Substitutions in a nanobody against a GRAM domain-containing protein

The surface that this binder covers is mostly nonpolar: strands and loops lined with leucines, phenylalanines, an isoleucine and a proline, with a few positively charged side chains among them. It belongs to a GRAM domain-containing protein from Eubacteriales, and the binder is a nanobody, a single antibody domain that makes contact mainly through three loops, CDR1, CDR2 and CDR3.

Target sequence: MKKNLFIVSFCYHGLLGGDIIADDNAITYKTGKLTIPANLRNLEMKYTDIAGITEDRALFLPAVTIHMRSGESYKFVVFFARKRFCELLRSHGVM
Starting binder sequence: QVQLQESGGGLVQAGDSLRLSCTTSGSTSGIITMGWFRQAPGEEREFGASINILGETDYADSVKGRFTISRDNAKNTVYLQMNSLKAEDTAVYYCAAFQLLGSGPTDEKVYWGQGTQVTVSS

Co-folded model of the target and the binder:
Amino acid sequence: MKKNLFIVSFCYHGLLGGDIIADDNAITYKTGKLTIPANLRNLEMKYTDIAGITEDRALFLPAVTIHMRSGESYKFVVFFARKRFCELLRSHGVM
Amino acid sequence: QVQLQESGGGLVQAGDSLRLSCTTSGSTSGIITMGWFRQAPGEEREFGASINILGETDYADSVKGRFTISRDNAKNTVYLQMNSLKAEDTAVYYCAAFQLLGSGPTDEKVYWGQGTQVTVSS
């Protein structure tokens, strides 16, 4: 279970700390912040809805942008184990 | 507050090596990533290298293979080993630190050093 949890910040008009939890069907970003729209406080991204990912940086921090098939993109700083995070997504067919 | 002190800059010849140091002090709990940026005259500050508390590193393409970032946790110090220096490496080099104390925006802080000049003459 610990290997499916990632400490992240969502890049949304600043950095909004939270977690990504991966399960068999999706990754889900969760934050306790109330200053962000409710639909983004518990953001489910089903693997089948993800078109791909891009590795990048936010300043000097490792980041991954999740590109949804619907056209949205969500950028997350992945503070630790970005390689393992990307490998997990690839194991579910995300490229 | 966190203070960053760079050292090790100077004037060197092309082909030389130089090691920069950055020491953190103050309220340093929660510093999880440190890095180096540089700014050449007339240019924007650009990413050079980063390292986190697990030792995971990242480099800009322009310095990959020539520069090595490392850390000494006991000394609260991060180093940038710069080999095979070129005139285009001439810049002010800035240390940066990212502090994560919680999950909110006010609990995430970036700190910058004052910078150290590196001049590479040909």
């Amino acid at each position: 279970m610990k290997k499916n949890l990632f400490i992240v910040s969502f890049c949304y008009h600043g950095l909004l700390g939270g977690d990504i939890i991966a399960d068999d069907n999706a990754i889900t970003y969760k934050t306790g912040k109330l200053t962000i729209p409710a639909n983004l406080r518990n953001l489910e991204m089903k693997y089948t809805d993800i078109a791909g990912i891009t590795e990048d940086r936010a300043l000097f921090l490792p980041a991954v942008t999740i590109h949804m098939r619907s056209g949205e993109s969500y950028k997350f700083v992945v503070f630790f184990a970005r390689k393992r995070f990307c490998e997990l997504l690839r194991s579910h067919g995300v490229m | 507050q966190v203070q960053l002190q760079e050292s090790g800059g100077g004037l060197v010849q092309a082909g030389d090596s130089l090691r920069l140091s950055c020491t953190t002090s103050g309220s340093t709990s929660g510093i999880i990533t440190m890095g180096w940026f540089r700014q050449a005259p007339g240019e924007e500050r650009e990413f050079g290298a980063s390292i986190n508390i697990l030792g995971e590193t990242d480099y800009a393409d322009s310095v990959k293979g020539r520069f090595t970032i490392s850390r000494d946790n006991a000394k609260n110090t991060v180093y940038l080993q710069m080999n095979s220096l070129k005139a285009e490496d001439t810049a002010v080099y800035y240390c940066a630190a990212f502090q994560l104390l919680g999950s909110g925006p006010t609990d995430e802080k970036v700190y910058w050093g004052q910078g150290t000049q590196v001049t590479v003459s040909s």

Residues are numbered sequentially along each chain, not by an antibody scheme. Structures and outcomes alike are computed, not measured: the effect of each change is inferred from how a structure prediction model rates the interface.

In the starting model, target residues Leu59, Phe60 and Leu61 form the center of the contact. Binder residues Phe37 and Phe47 (framework) and Phe98 (CDR3) all pack against Phe60. CDR2 lies along target Phe79, Phe80 and Ala81, and its Asp58 forms a salt bridge with target Arg57. The starting design is the first reference; a variant replaces it only if it is predicted to bind better.

1. The first variant is Ser50Lys/Leu100His. In the reference, Ser50 in CDR2 hydrogen-bonds to the backbone of target Phe60 and packs against it, while Leu100 in CDR3 packs on target Phe79. Predicted affinity is greatly decreased relative to the reference, which stays in place. The model finds no placement it trusts, so there are no new contacts to read. A likely reason is that lysine brings length and positive charge to a spot where a small serine sat against an aromatic ring, though histidine may share the blame.

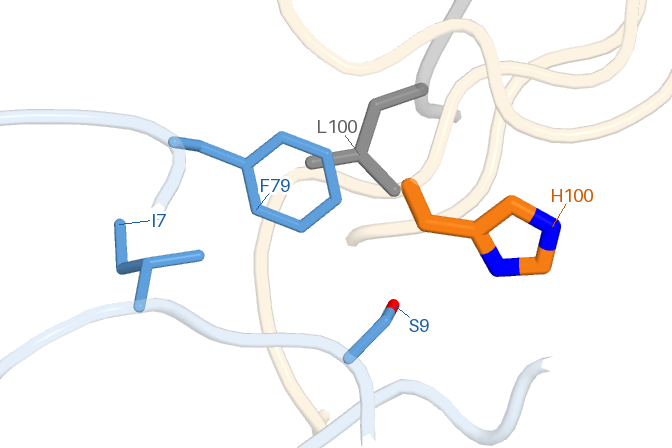
Close-up of Leu100His near target Ile7, Ser9 and Phe79, with the old side chain in gray, the new one in orange and the target's residues in blue. These views use one predicted model apiece and draw its polar contacts as dashes; the description keeps to bonds found in a majority of the models.

2. Next comes Thr33Asn/Ser50His. Thr33, in CDR1, packs on target Phe60 and Leu61; Ser50 has the contacts with Phe60 just described. We'd expect binding to be weaker than the reference's, so the reference is kept. Asn33 still touches Phe60 and Leu61, and His50 still packs on Phe60 but loses the hydrogen bond. Nearby, binder Asn52 and Glu56 lose their hydrogen bonds to the target backbone, while CDR3 gains some backbone bonds. Histidine's greater bulk may disturb CDR2, but the two substitutions are not separated.

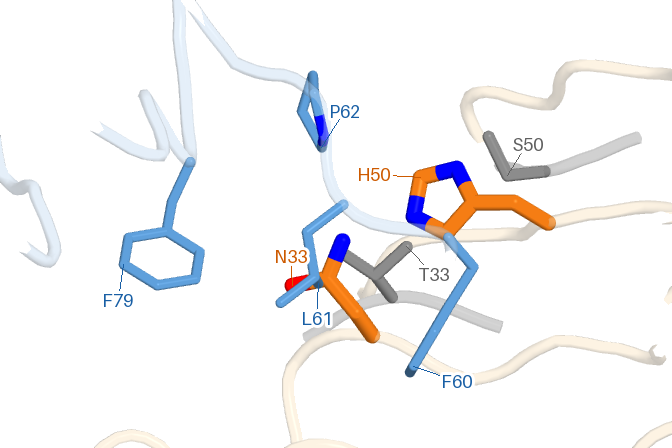
Close-up of Thr33Asn and Ser50His near target Phe60, Leu61, Pro62 and Phe79.

3. In Thr33Asp/Leu100Ile, the same CDR1 threonine, packed on target Phe60 and Leu61, changes along with the CDR3 leucine on target Phe79. When both are applied, contact with the target is predicted to weaken, and the reference stands. Yet Asp33 and Ile100 touch the same target residues as their predecessors, so the contacts alone don't explain the loss. A plausible reason is that aspartate sets a negative charge against nonpolar side chains.

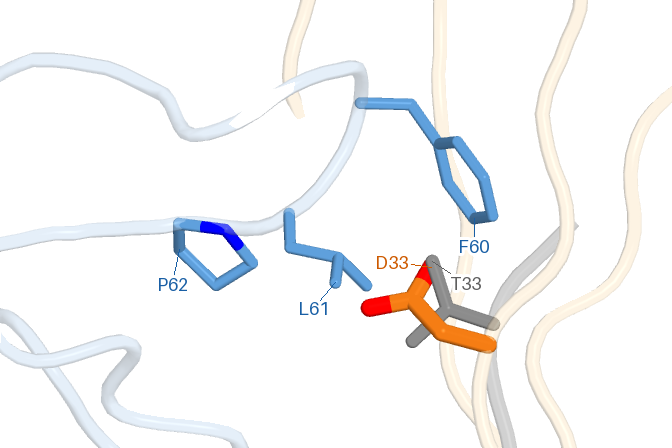
Close-up of Thr33Asp near target Phe60, Leu61 and Pro62.

4. Thr33Ile/Leu100Phe alters the same two positions, with the same starting contacts: Thr33 on target Phe60 and Leu61, Leu100 on target Phe79. The binder is predicted to end up binding about as well as before, and the reference is unchanged. Ile33 now reaches Pro62 and Phe79 as well, and Phe100 adds Ile7 and Gly17. Both side chains suit a nonpolar surface, but the contacts don't show why the wider coverage brings no predicted gain.

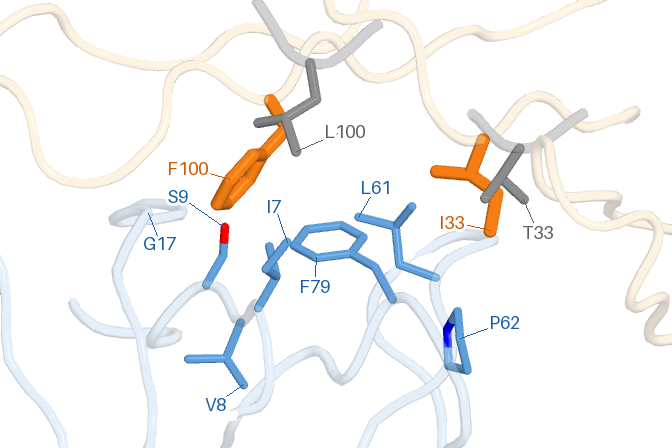
Close-up of Thr33Ile and Leu100Phe near target Ile7, Val8, Ser9, Gly17, Leu61, Pro62 and Phe79.

5. Asp58Asn/Ala97Asp moves a negative charge in effect, removing one from CDR2 and adding one to CDR3. Asp58 holds the salt bridge with target Arg57; Ala97 only grazes target Phe60. Predicted binding to the target is much lower, and the reference stays. Again the model offers no reliable pose. Asparagine is neutral and cannot replace the salt bridge, which probably matters here, although the new charge beside Phe60 could also do harm.

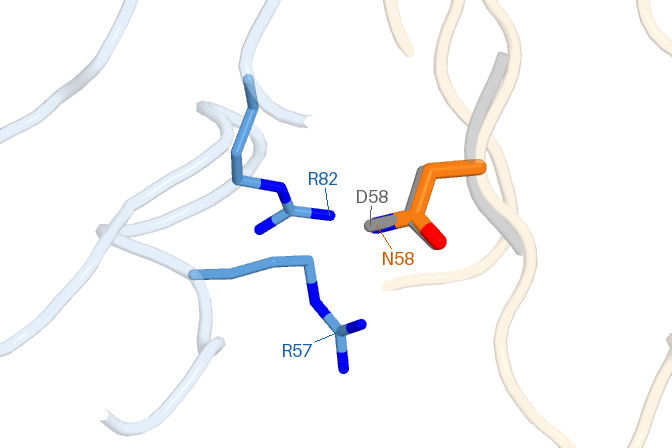
Close-up of Asp58Asn, laid onto the earlier design's pose, near target Arg57 and Arg82.

6. Phe98Gly/Pro105Ser changes two CDR3 residues. Phe98 packs on target Leu15, Phe60, Leu61 and Phe79, and Pro105 packs on target Leu16. Predicted affinity is decreased relative to the reference, which is retained. Gly98 makes only slight contact with Phe60, and Ser105 has only glancing contacts. Binder Glu108 and Val110 pick up some packing, but Asn52 loses its contacts with Phe79 and Phe80. Glycine has no side chain to fill the space of an aromatic ring, a likely cause of the loss.

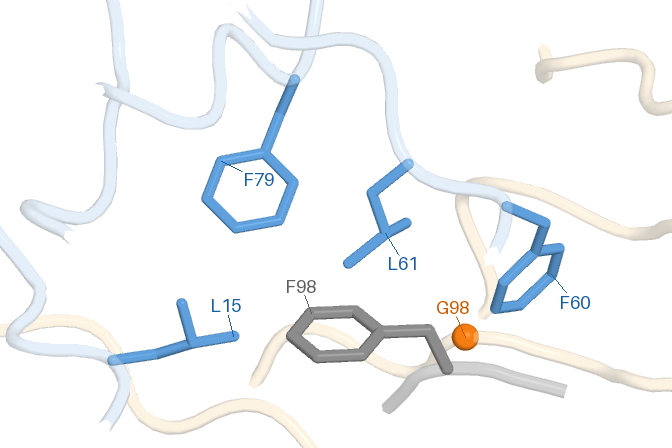
Close-up of Phe98Gly near target Leu15, Phe60, Leu61 and Phe79.

7. Leu54Tyr/Phe98Met pairs CDR2 with CDR3. Leu54 packs on target Phe80, and Phe98 touches the four residues named above. For this variant, we'd expect weaker binding than the reference's, so nothing is carried forward. Tyr54 keeps Phe80, but Met98 keeps only Phe60 and Leu61, losing Leu15 and Phe79. Asn52 also loses its hydrogen bond to the backbone of Phe79. Methionine is nonpolar but lacks the aromatic ring, which may be why it covers less here.

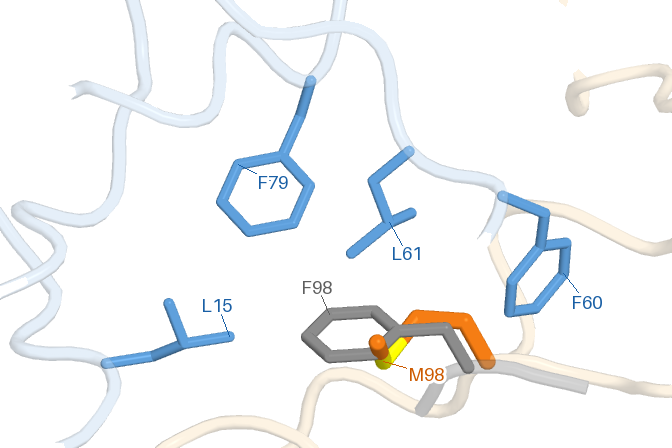
Close-up of Phe98Met near target Leu15, Phe60, Leu61 and Phe79.

8. Ser50Asn/Asn52Lys places both changes in CDR2. Ser50 bonds to the backbone of target Phe60 and packs on its ring; Asn52 bonds to the backbone of target Phe79 and packs on Phe80. Contact with the target is predicted to weaken severely, and the reference remains. No dependable pose emerges. Lysine's length and charge are a likely problem beside two phenylalanines, but the larger residue at 50 changes at the same time.

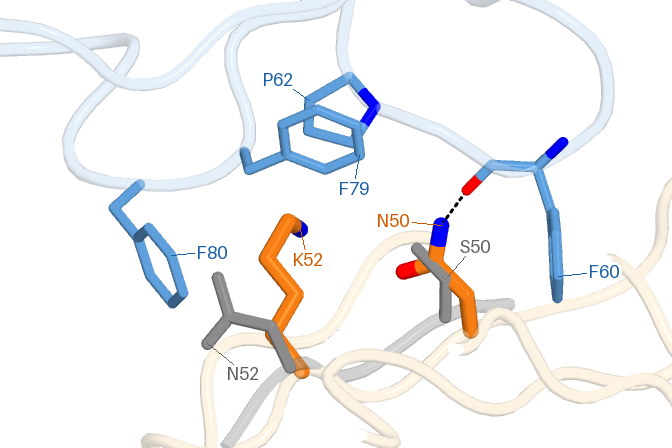
Close-up of Ser50Asn and Asn52Lys near target Phe60, Pro62, Phe79 and Phe80.

9. Thr33Ile/Gly104Ser/Pro105Ser combines one CDR1 change with two in CDR3. Thr33 packs on target Phe60 and Leu61, Gly104 lightly meets target Lys33, and Pro105 packs on target Leu16. The binder is predicted to bind about as well as before, and the reference holds. Ile33 adds Pro62 to its contacts, while both new serines touch the target only faintly. Extra nonpolar contact at 33 may offset what is lost at 105.

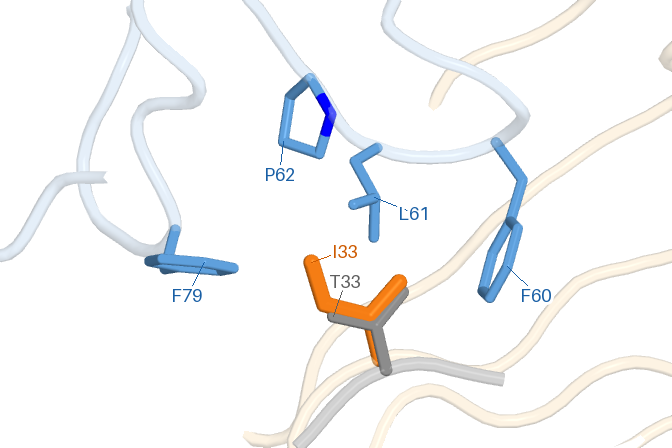
Close-up of Thr33Ile near target Phe60, Leu61, Pro62 and Phe79.

10. Ser50Gly/Leu54Phe returns to CDR2, where Ser50 bonds to and packs on target Phe60 and Leu54 packs on target Phe80. Predicted binding is lower, and the reference is kept. Phe54 still rests on Phe80, but Gly50 has no lasting contact with the target. With no side chain, glycine cannot make serine's hydrogen bond, the likeliest reason for the drop.

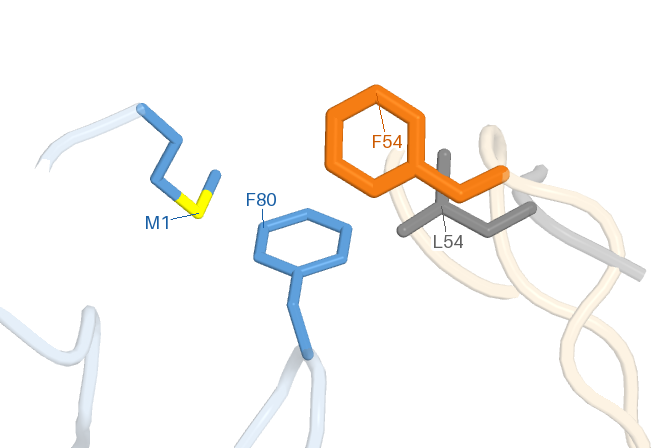
Close-up of Leu54Phe near target Met1 and Phe80.

11. Thr33Ile/Val110Tyr joins CDR1 to the end of CDR3. Thr33 packs on target Phe60 and Leu61, and Val110 on target Leu59. Predicted affinity is increased relative to the reference, so this variant becomes the new reference. Ile33 contacts Phe60, Leu61 and Pro62; Tyr110 spreads over Leu59, Phe60 and Leu61, though Ser50 no longer packs on Phe60. Isoleucine was about neutral in two earlier combinations, so tyrosine's larger aromatic side chain probably contributes, though it is not tested alone.

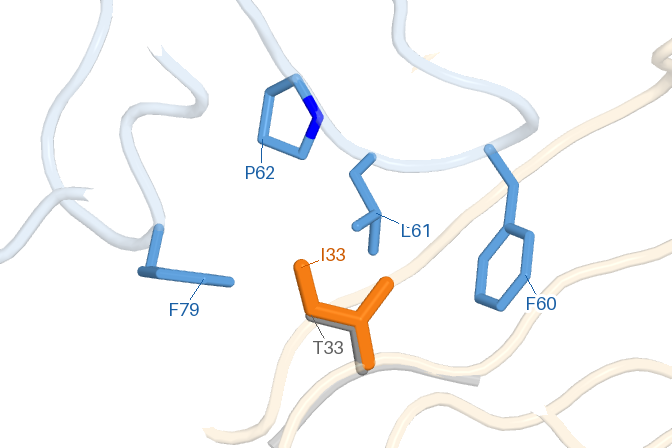
Close-up of Thr33Ile near target Phe60, Leu61, Pro62 and Phe79.

12. Ile33Leu/Leu100Glu/Gly104Ile starts from that design. Ile33 packs on target Phe60, Leu61 and Pro62; Leu100 now has no steady contact, and Gly104 just reaches target Lys33. We'd expect far weaker binding than the reference's, which stays as it is. Leu33 keeps all three of its neighbors, while Glu100 and Ile104 have no steady contact. The contacts don't account for so large a drop; a charged glutamate near a nonpolar surface is one possible cause.

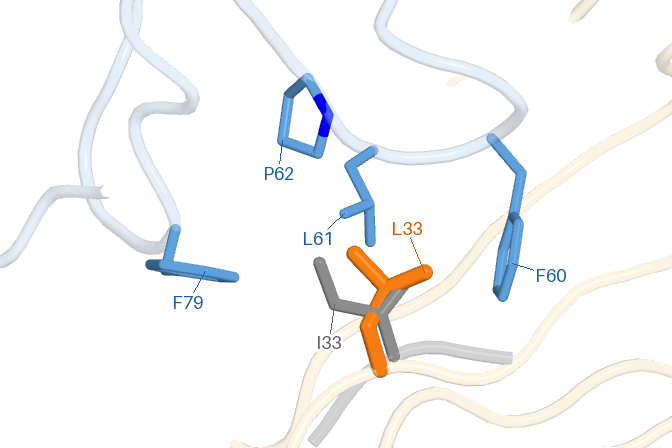
Close-up of Ile33Leu near target Phe60, Leu61, Pro62 and Phe79.

13. Gly35Asn/Phe98Tyr alters CDR1 and CDR3. Gly35 has slight contact with target Phe60, and Phe98 packs on target Leu15, Phe60, Leu61 and Phe79. Contact with the target is predicted to weaken, and the reference is retained. Asn35 gains hydrogen bonds to Arg57 and to the backbone of Phe60, but Tyr98 loses Leu15, and binder Ile33, Phe47 and Tyr110 each lose a nonpolar contact. The new polar bonds may cost more packing than they repay.

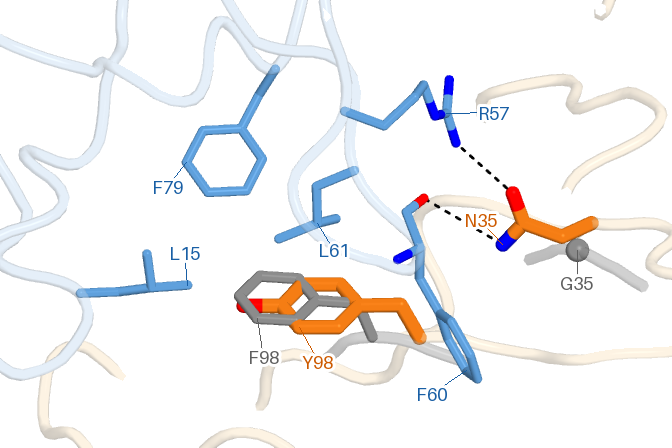
Close-up of Gly35Asn and Phe98Tyr near target Leu15, Arg57, Phe60, Leu61 and Phe79.

14. Thr106Ser/Glu108Phe changes two CDR3 residues: Thr106 lightly touches target Lys33, and Glu108 packs on target Leu15. The binder is predicted to end up binding better, and this variant becomes the reference. Phe108 still packs on Leu15, Ser106 has no steady contact, and binder Ser103 gains a backbone bond to Gly17. The salt bridge from Asp58 disappears from the model. An uncharged aromatic ring probably suits Leu15 better than glutamate does, though serine's share is unknown.

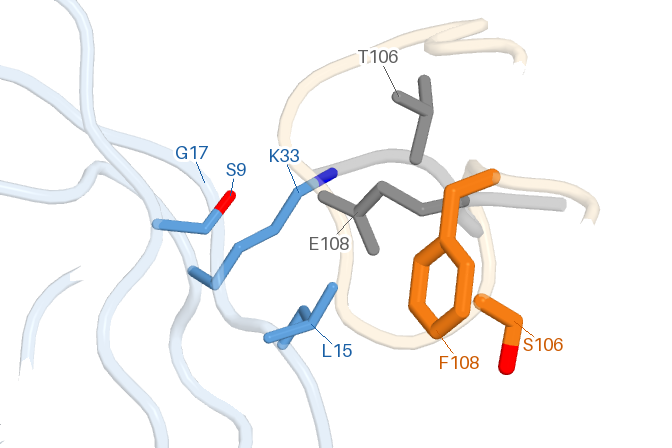
Close-up of Thr106Ser and Glu108Phe near target Ser9, Leu15, Gly17 and Lys33.

15. Gly35Val/Leu100Phe/Gly102Asn builds on that design. Gly35 scarcely meets target Phe60, Leu100 packs on target Phe79, and Gly102 has no steady contact. Predicted binding is higher, and the variant becomes the reference. Phe100 packs on Ile7, Phe79 and Phe80; Val35 lightly meets Phe60 and Leu61; Asn102 remains without steady contact. The pose shifts, and the Asp58 salt bridge with Arg57 returns. Phenylalanine's broader nonpolar contact is a likely help, but the three changes are not separated.

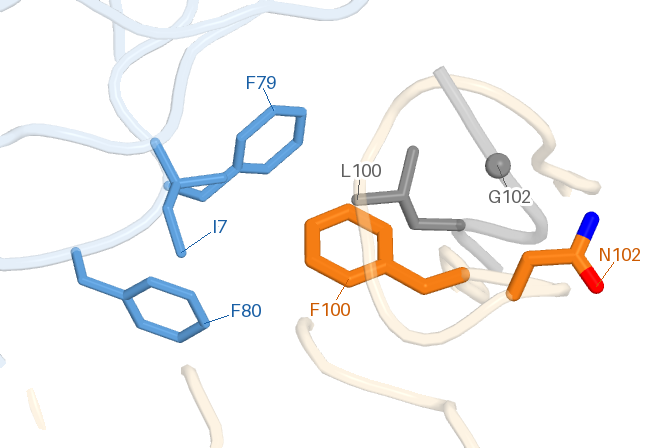
Close-up of Leu100Phe and Gly102Asn near target Ile7, Phe79 and Phe80.

16. Val35Gly/Ser106Thr/Phe108Glu restores the starting residue at three positions. Val35 lightly meets target Phe60 and Leu61, Ser106 bonds through its backbone to target Lys33, and Phe108 packs on target Leu15. Predicted affinity is greatly decreased relative to the reference, which stands. Glu108 still packs on Leu15, but Thr106 loses the backbone bond, Phe100 loses Ile7, and the pose shifts. Returning a charge to a nonpolar spot probably hurts, though no single reversion is isolated.

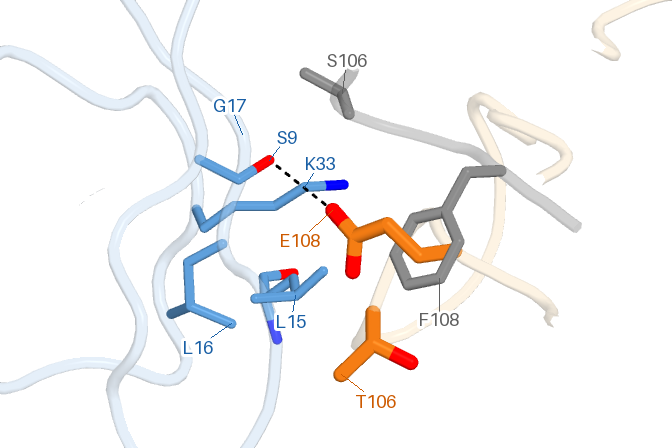
Close-up of Ser106Thr and Phe108Glu near target Ser9, Leu15, Leu16, Gly17 and Lys33.

The best design overall is therefore the variant from paragraph 15, with Thr33Ile, Gly35Val, Leu100Phe, Gly102Asn, Thr106Ser, Glu108Phe and Val110Tyr. It is predicted to bind far better than the starting design.

Final binder sequence: QVQLQESGGGLVQAGDSLRLSCTTSGSTSGIIIMVWFRQAPGEEREFGASINILGETDYADSVKGRFTISRDNAKNTVYLQMNSLKAEDTAVYYCAAFQFLNSGPSDFKYYWGQGTQVTVSS

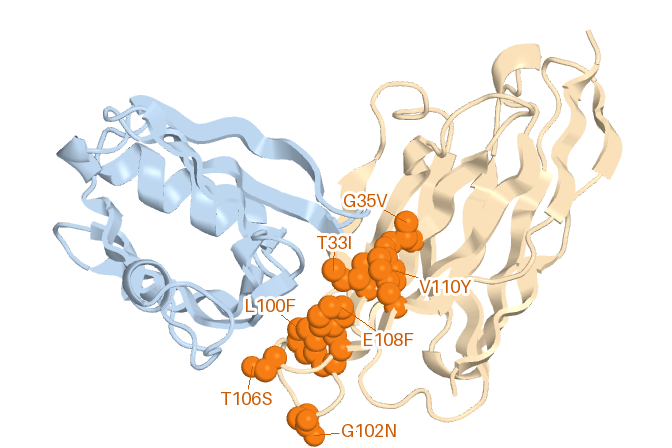
The whole final complex, with the target in pale blue, the binder in pale orange and the side chains that differ from the start as orange spheres.

What this target wants, as far as the predictions go, is broad nonpolar contact from CDR1 and CDR3 beside a compact, polar-edged CDR2. At 98 they favor phenylalanine: glycine, methionine and tyrosine all appear in weaker variants. At 108 and 110 they favor aromatic residues facing Leu15 and Leu59 to Leu61, and at 33 isoleucine over polar or charged residues. At 100, phenylalanine is level in one combination and part of a gain in another, while histidine and glutamate accompany large losses.

In CDR2, the predictions favor keeping Ser50, since all four replacements fall in weaker variants, along with Asn52 and Leu54. Asp58 is best kept to face Arg57, though its salt bridge comes and goes between models. What to avoid is charge against the nonpolar patch and glycine where a side chain does the work. Most of these substitutions were tried in combination, so each lesson is a lead to test singly, not a settled rule.